The target is an Hpt domain-containing protein from the Roseobacteraceae, possibly just one domain of it. Its site is mostly helical and rich in acidic side chains. The binder is an antibody Fv.

Target sequence: MVETIKSVRASFLAGLGARLERLDALMDRSEEAPGEVLPRIEEEAHRIRGLAASIDYDDLGRLASDAEDALRSHSAARPGQRLGEDARRHVEDFLDEMDRILTARG

Starting design: VH: EVQLVESGGGVVQPGGSLRLSCAASGFSFSYRNMSWIRQAPGKGLEWVSGIRYDGSGTYYRDSVKGRFTISRDNSRKTLYLQMNSLRAEDTAVYYCARSHRYRRSLGGLNYWGQGTTVTVSS VL: DIVMTQTPLSLPVTPGEPASISCRSNQDLSDGDYDSYLEWYLQKPGQSPRLLIYKVSRRASGVPDRFSGSGAGTDFTLRISRVEAEDVGVYYCMQGLQNPYTFGQGTKVDIK

Computed backbone of the complex, before any changes:
């Protein structure tokens, strides 16, 4: 069975709200347990980066890519530490775009 | 765990002043809009004041404008409400609350403290 | 100021029954290009308020799926598909569109 792009996009949008709530919770937890939760945020950014262009969410894909790259650079330079401001801004921008998409869908 | 803990409530005479504090932990304080909400005894909820995540905007209901000043110290993760010229109608439990990740709106108040009581009695 | 009007103000329920609360605003709660800024809160006896629903229909984290929100423009509804005993308390709608942010008067939900 072959899903169409529109079917994949619809499935993604249906789960996006729950995904954003989970990612917001992980961002909150990253203040106290960055080593545990930042890799999980990176994994989500990677997954969305791989999907977004195929379903016409190019801005989300770019922001997911920027967030993933910032998280990888952080892991290399400051393993187990809280995000610095520049890296955090990239992750926040990525999550803000997820919220924008949800709001536009209504 | 996200926590908001209010303090600074008490009993004052009309015309007096109090400063409320809200200590925040378990989230990136500098990335969330914050508000004060109050509830008079036996009454409903009333939004009092709010402040943007970066301190760039402060907002007040008309009945407290000019008397109350909201502020935040992001380095100390603390929200403040300076209350001057207090009146009997300011008597309430005051809650500190954190907004959802809105950049403009101060709604979506998804975490609340337990409240601190302010009593203004003649 | 945006005025938020709730009905009913008191709602006696039997556990297992559906329940519905209406909230009406005196102006449209959309922000042009964005969805409406309409929220629902529950304050259980002796507790701080808790966000249930934001942006009309999005459940906050940890909120059971028996709670749902709907509406548009100026008319909004909170529905509880099957009321449970722990759902008693006062429900407030709130507009998050503009300063001053304003709540409805509250709806007290209590067991008959």
């Amino acid at each position: 069975m072959v899903e169409t792009i529109k079917s994949v996009r619809a499935s993604f949008l249906a789960g996006l709200g729950a995904r954003l709530e989970r990612l917001d919770a992980l961002m909150d937890r990253s203040e106290e347990a960055p080593g545990e939760v930042l890799p999980r945020i990176e994994e989500e950014a990677h997954r969305i980066r791989g999907l977004a262009a195929s379903i016409d969410y190019d801005d989300l894909g770019r922001l997911a890519s920027d967030a993933e790259d910032a998280l990888r650079s952080h892991s290399a330079a400051r393993p187990g530490q809280r995000l610095g401001e520049d890296a955090r801004r990239h992750v926040e921008d990525f999550l803000d775009e997820m919220d924008r998409i949800l709001t536009a869908r209504g | 765990e996200v926590q908001l803990v209010e303090s600074g409530g008490g009993v004052v005479q009309p015309g007096g002043s109090l400063r409320l504090s809200c200590a925040a932990s378990g989230f990136s304080f500098s990335y969330r809009n914050m508000s004060w909400i109050r509830q008079a005894p036996g009454k409903g909820l009333e939004w009092v004041s709010g402040i943007r995540y970066d301190g760039s905007g402060t907002y007040y209901r008309d009945s407290v404008k000019g008397r109350f000043t909201i502020s935040r110290d992001n380095s100390r993760k603390t929200l403040y409400l300076q209350m001057n010229s207090l009146r009997a109608e300011d008597t309430a439990v005051y809650y500190c609350a954190r907004s959802h990740r809105y950049r403009r709106s101060l709604g979506g108040l998804n975490y609340w403290g337990q409240g601190t009581t302010v009593t203004v009695s003649s | 100021d945006i005025v938020m009007t709730q009905t009913p103000l008191s709602l006696p329920v039997t556990p297992g029954e559906p329940a519905s609360i209406s909230c009406r605003s005196n102006q449209d709660l959309s922000d042009g290009d964005y969805d409406s800024y309409l929220e629902w809160y529950l304050q259980k006896p002796g507790q701080s308020p808790r966000l249930l629903i934001y942006k009309v229909s999005r459940r906050a984290s940890g909120v059971p799926d028996r709670f749902s929100g709907s509406g548009a423009g100026t008319d909004f509804t909170l529905r509880i598909s099957r009321v449970e005993a722990e759902d008693v308390g006062v429900y407030y709608c709130m507009q998050g569109l503009q300063n001053p942010y304003t709540f409805g008067q509250g709806t007290k939900v209590d067991i008959k």

All structures and binding effects here are computed estimates that experiments have yet to confirm. Numbering runs sequentially along each chain. Binder residues are marked heavy or light, and unmarked residues belong to the target. Each candidate is built from, and compared with, the best design so far, called the incumbent.

We begin with R to L at light position 58, in CDR-L2. The arginine forms a salt bridge with D99 and packs against L102. This form is predicted to perform better than the starting design and becomes the incumbent. The leucine keeps the L102 contact, while light K55 takes over the salt bridge and light S61 gains a backbone hydrogen bond to E21. Leucine may suit the nonpolar L102 while leaving D99 free for the lysine.

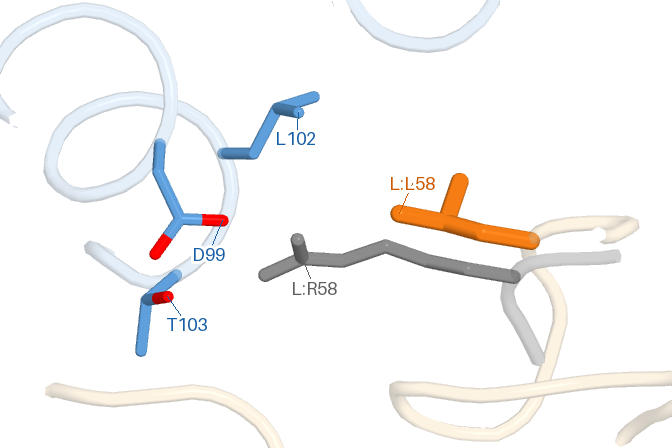
R to L at light 58 near D99, L102 and T103, with the old side chain gray, the new one orange and target residues blue. Each close-up shows one of several predicted models, with close polar atoms joined by dashes; only those that persist from model to model count as bonds in the text.

The next candidate combines R to Y at heavy position 98, S to G at light 30 and Y to N at light 34. Heavy R98 pairs with D28, light S30 grazes R105, and light Y34 rests on T103 and A104. Computed affinity declines sharply. No reliable bound arrangement emerges, so we cannot read new contacts or single out a mutation.

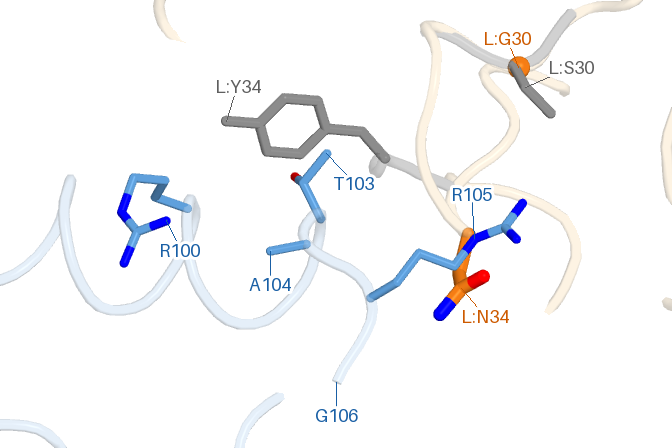
Y to N at light 34 and S to G at light 30, overlaid on the earlier pose near T103, A104 and R105.

Now take R to P at heavy position 98 alone, replacing the CDR-H3 partner of D28. This probably impairs binding severely. Again the complex cannot be placed with confidence. Both substitutions here remove the positive charge, suggesting that the salt bridge matters, although proline may also distort the loop.

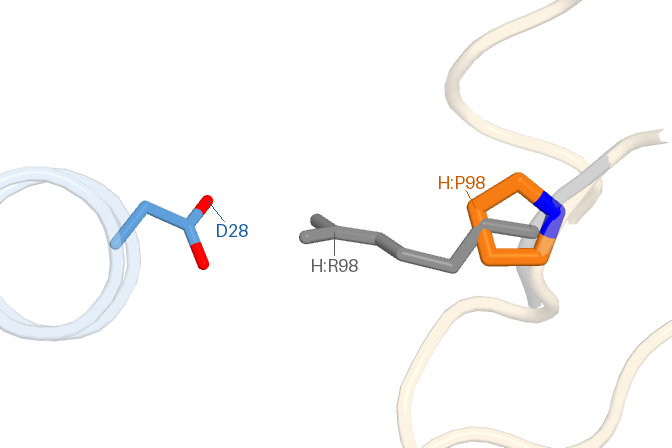
R to P at heavy 98, overlaid on the earlier pose beside D28.

Consider S to A at heavy position 28, Y to K at heavy 53 and A to R at light 60. Heavy S28 lies against R88, heavy Y53 has no stable contact, and light A60 brushes E21. The predicted hold on the target is stronger, making this the incumbent. The new residues contact much what the old ones did, and heavy R103 even loses its salt bridges to E92 and D96. Added positive charge may suit the acidic surface, but the contacts do not explain the gain or assign the credit.

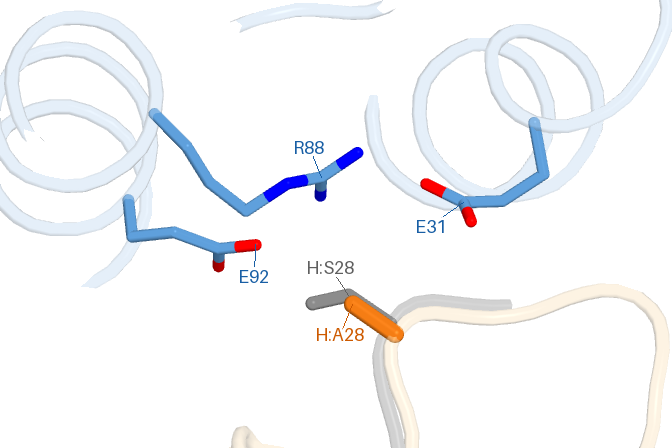
S to A at heavy 28, with E31, R88 and E92.

Next come F to K at heavy position 27, Y to E at heavy 31 and D to L at light 35. Heavy F27 skims D28 and E31, heavy Y31 packs against R88 and E92, and light D35 makes a backbone hydrogen bond with T103. One would expect this candidate to bind far more weakly. Heavy K27 meets E31 and R88, and light L35 trades the hydrogen bond for contact with L102. Heavy E31 pairs with R89 but sits near D96, where repulsion is one possible cost among several.

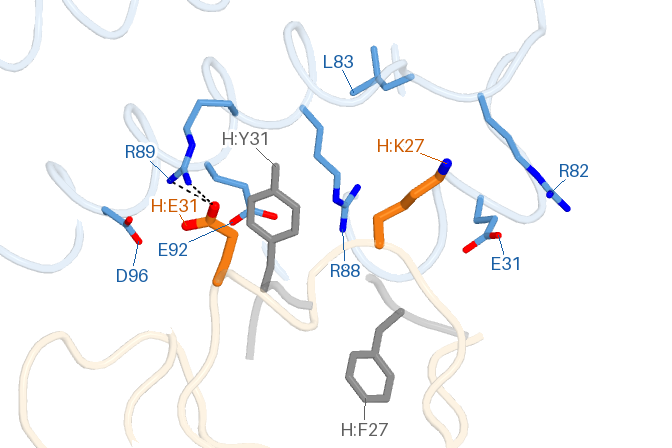
Y to E at heavy 31 and F to K at heavy 27, with E31, R88, R89, E92 and D96.

Y to S at heavy position 102 replaces a ring that only grazes D99. The candidate probably binds about as strongly, so the incumbent stays. Serine is equally peripheral, suggesting that the ring contributes little. Elsewhere, heavy H100 loses D99 while light D35 pairs with R105.

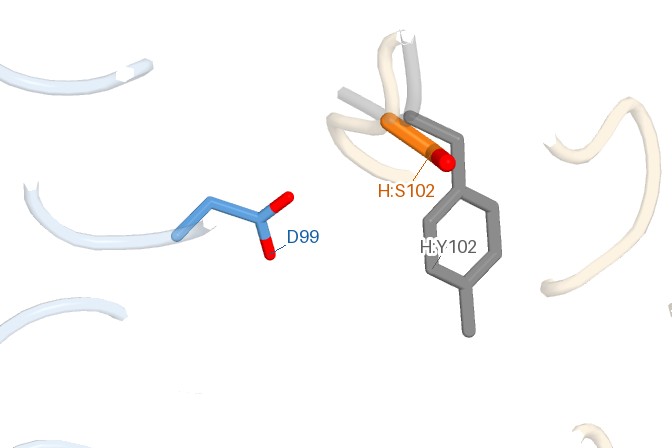
Y to S at heavy 102, beside D99.

Another candidate joins A to F at heavy position 28, S to G at light 30 and G to E at light 32. Heavy A28 touches R88, light S30 has no lasting contact, and light G32 brushes R105. It is predicted to perform much worse than the incumbent. The phenylalanine reaches M27, E31 and R88, while neither new light residue engages the target. Heavy R103 now approaches the like-charged R100. Bulk at heavy 28 might shift the fit, though it is not tested alone.

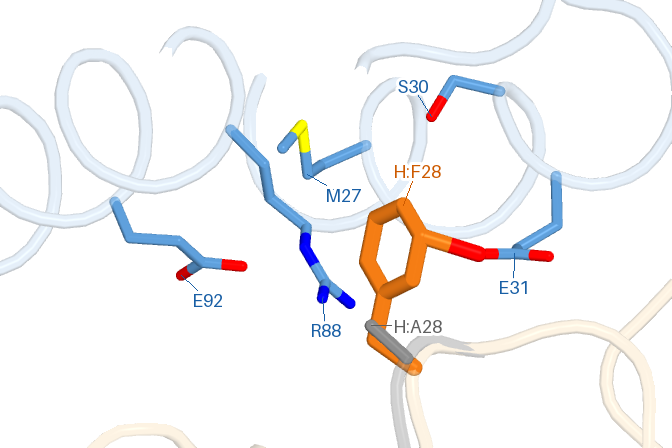
A to F at heavy 28, with M27, E31 and R88.

G to A at light position 32 alters that glycine at the fringe of R105. Computed affinity is on par with the incumbent, which remains. Alanine makes the same faint contact, so there seems to be room for a methyl group but no reward.

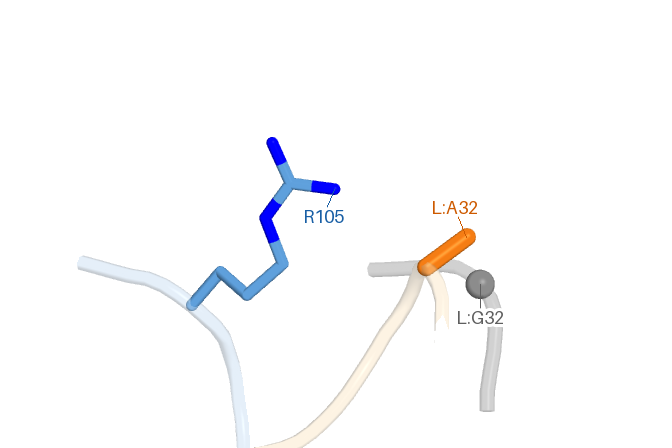
G to A at light 32, near R105.

Y to V at light position 54 changes a framework residue that hydrogen bonds to E21 and packs against it. This probably impairs binding. Valine makes no steady contact, and heavy H100 also loses D99. A short side chain without a hydroxyl presumably cannot reach or satisfy the glutamate.

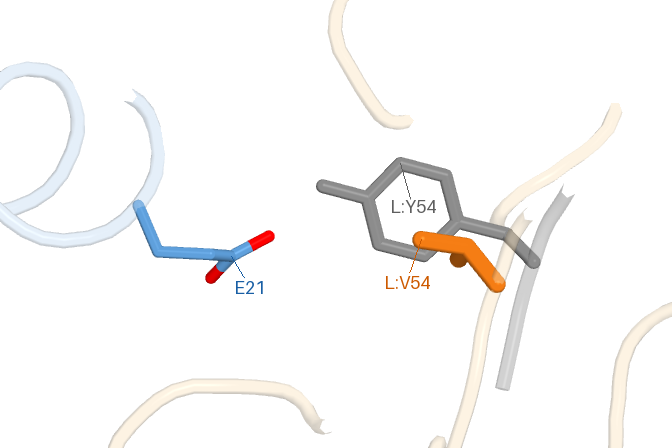
Y to V at light 54, beside E21.

Now combine R to A at heavy position 101, Y to F at heavy 102 and Y to A at light 34. Heavy R101 forms salt bridges with D24, E92 and D96 and lies along L95 and D99. Heavy Y102 grazes D99, and light Y34 covers T103 and A104. The modelled hold is much weaker. Heavy A101 touches only D24, heavy F102 stays marginal, and light A34 keeps only T103. Losing the arginine's network is the likeliest cause, even though heavy K53 picks up D96.

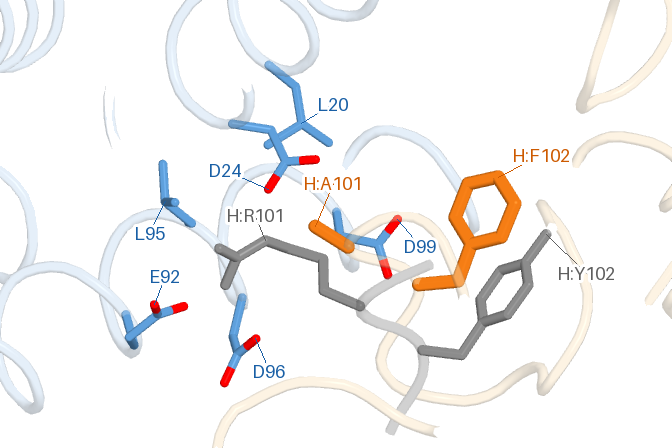
R to A at heavy 101 and Y to F at heavy 102, with D24, E92, L95, D96 and D99.

D to V at light position 35 changes the CDR-L1 residue whose backbone bonds with that of T103. One would expect tighter binding, and this candidate becomes the incumbent. Valine preserves the bond and adds packing against T103 and R105. Its compact, branched shape may fit this edge without disturbing the backbone. The earlier leucine lost that bond, though alongside other mutations.

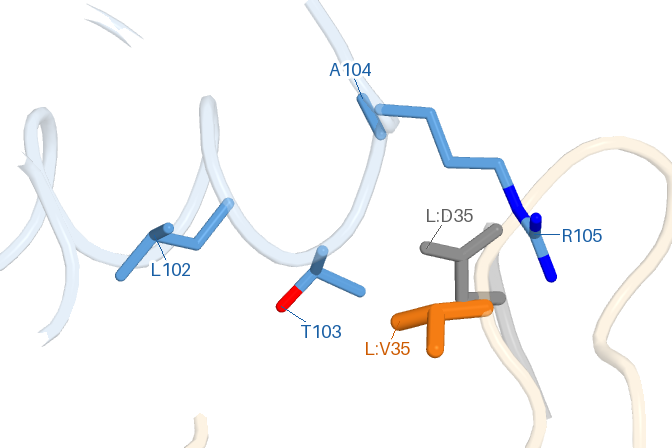
D to V at light 35, with L102, T103, A104 and R105.

We turn to R to S at heavy position 101, Y to F at heavy 111 and Y to H at light 34. The old residues respectively bridge D24, E92 and D96, brush D28, and rest on T103 and A104. This candidate probably binds far less strongly. Its placement is too uncertain to yield contacts. Loss of heavy R101 is again suspect, but both candidates lacking it also replace light Y34.

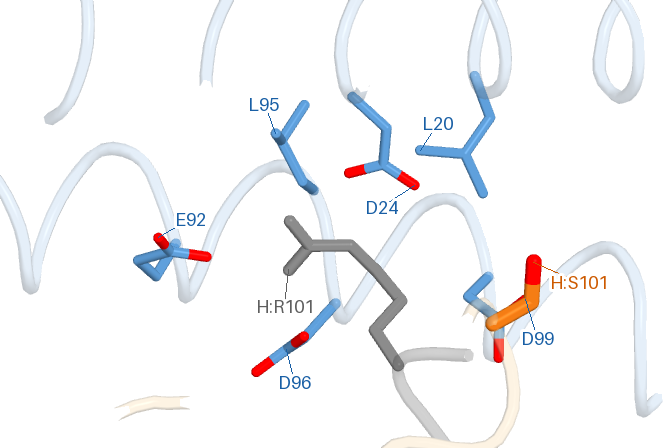
R to S at heavy 101, overlaid on the earlier pose near D24, E92 and D96.

Take Y to N at heavy position 31, L to Y at light 58 and S to A at light 61. Heavy Y31 lies against R88 and E92, light L58 now touches G17, and light S61 packs on E21 and bonds to it through the backbone. Predicted performance is far worse than the incumbent's. Heavy N31 loses R88, light Y58 contacts G17 and L102, and light A61 keeps only the backbone bond. Both replacements of heavy Y31 give up R88, hinting that the ring matters, though neither is isolated.

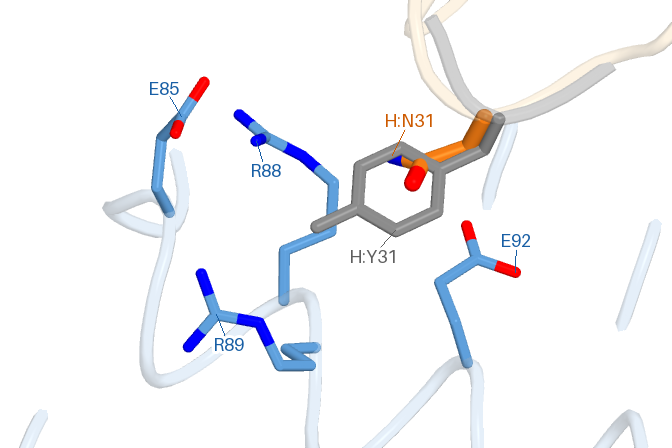
Y to N at heavy 31, with E85, R88, R89 and E92.

H to R at heavy position 100 replaces a residue that hydrogen bonds to D99 and packs against it. Computed affinity is roughly level, and the incumbent stays. Arginine forms a salt bridge with D99, but hydrogen bonds from heavy R101 to E92 and light V35 to T103 disappear. These changes may cancel.

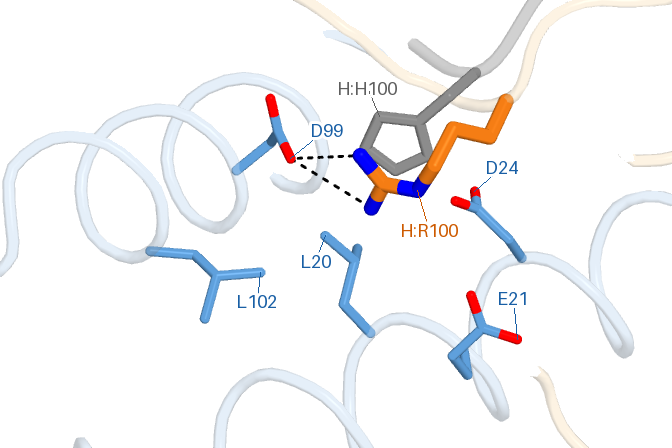
H to R at heavy 100, with E21, D24 and D99.

D to Y at light position 33 changes a residue in slight contact with R105. This probably makes little difference to binding, and it is not kept. Tyrosine finds no steady partner, suggesting a position outside the working interface.

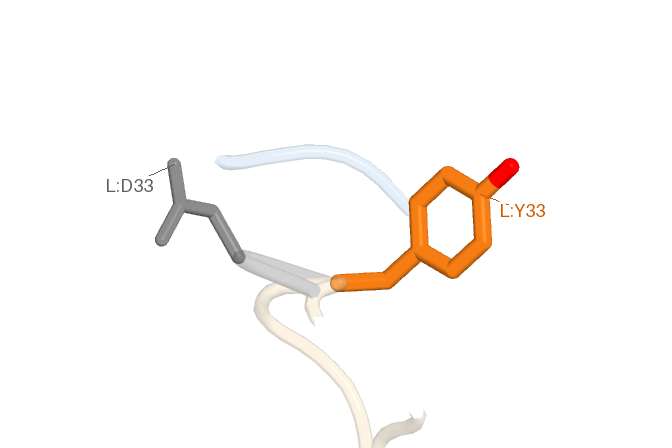
D to Y at light 33, with no target residue close enough to draw.

The overall best design carries heavy A28 and K53 with light V35, L58 and R60. It is predicted to bind far better than the start, with a confidently modelled interface.

Final design: VH: EVQLVESGGGVVQPGGSLRLSCAASGFAFSYRNMSWIRQAPGKGLEWVSGIRKDGSGTYYRDSVKGRFTISRDNSRKTLYLQMNSLRAEDTAVYYCARSHRYRRSLGGLNYWGQGTTVTVSS VL: DIVMTQTPLSLPVTPGEPASISCRSNQDLSDGDYVSYLEWYLQKPGQSPRLLIYKVSLRRSGVPDRFSGSGAGTDFTLRISRVEAEDVGVYYCMQGLQNPYTFGQGTKVDIK

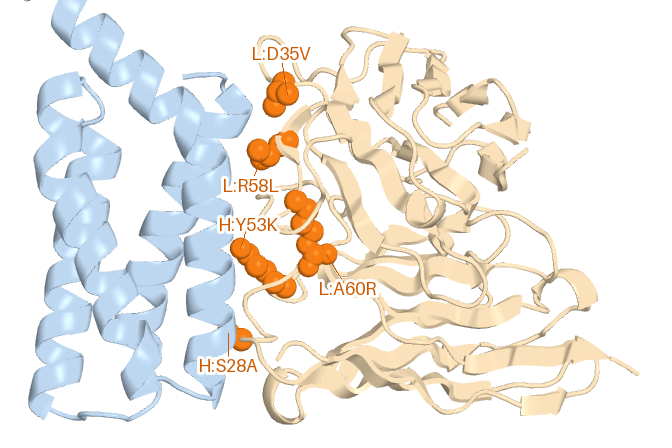
The final complex, with the target pale blue, the binder pale orange and side chains that differ from the start as orange spheres.

For this target, the predictions favor well-placed positive charges: heavy R98 against D28, heavy R101 among D24, E92 and D96, and light K55 at D99, where heavy 100 accepts either histidine or arginine. They favor tyrosine at light 54 for E21, leucine over arginine at light 58, and valine at light 35 beside T103 and R105. Less certainly, since the evidence comes from combined mutations, they favor tyrosines at heavy 31 and light 34 and a small residue at heavy 28. Heavy 102 and light 32 and 33 tolerate the single changes tried. The changes to avoid are those that remove the CDR-H3 arginines at 98 and 101 or shorten the contacting tyrosines, and possibly those that bring an acid close to D96.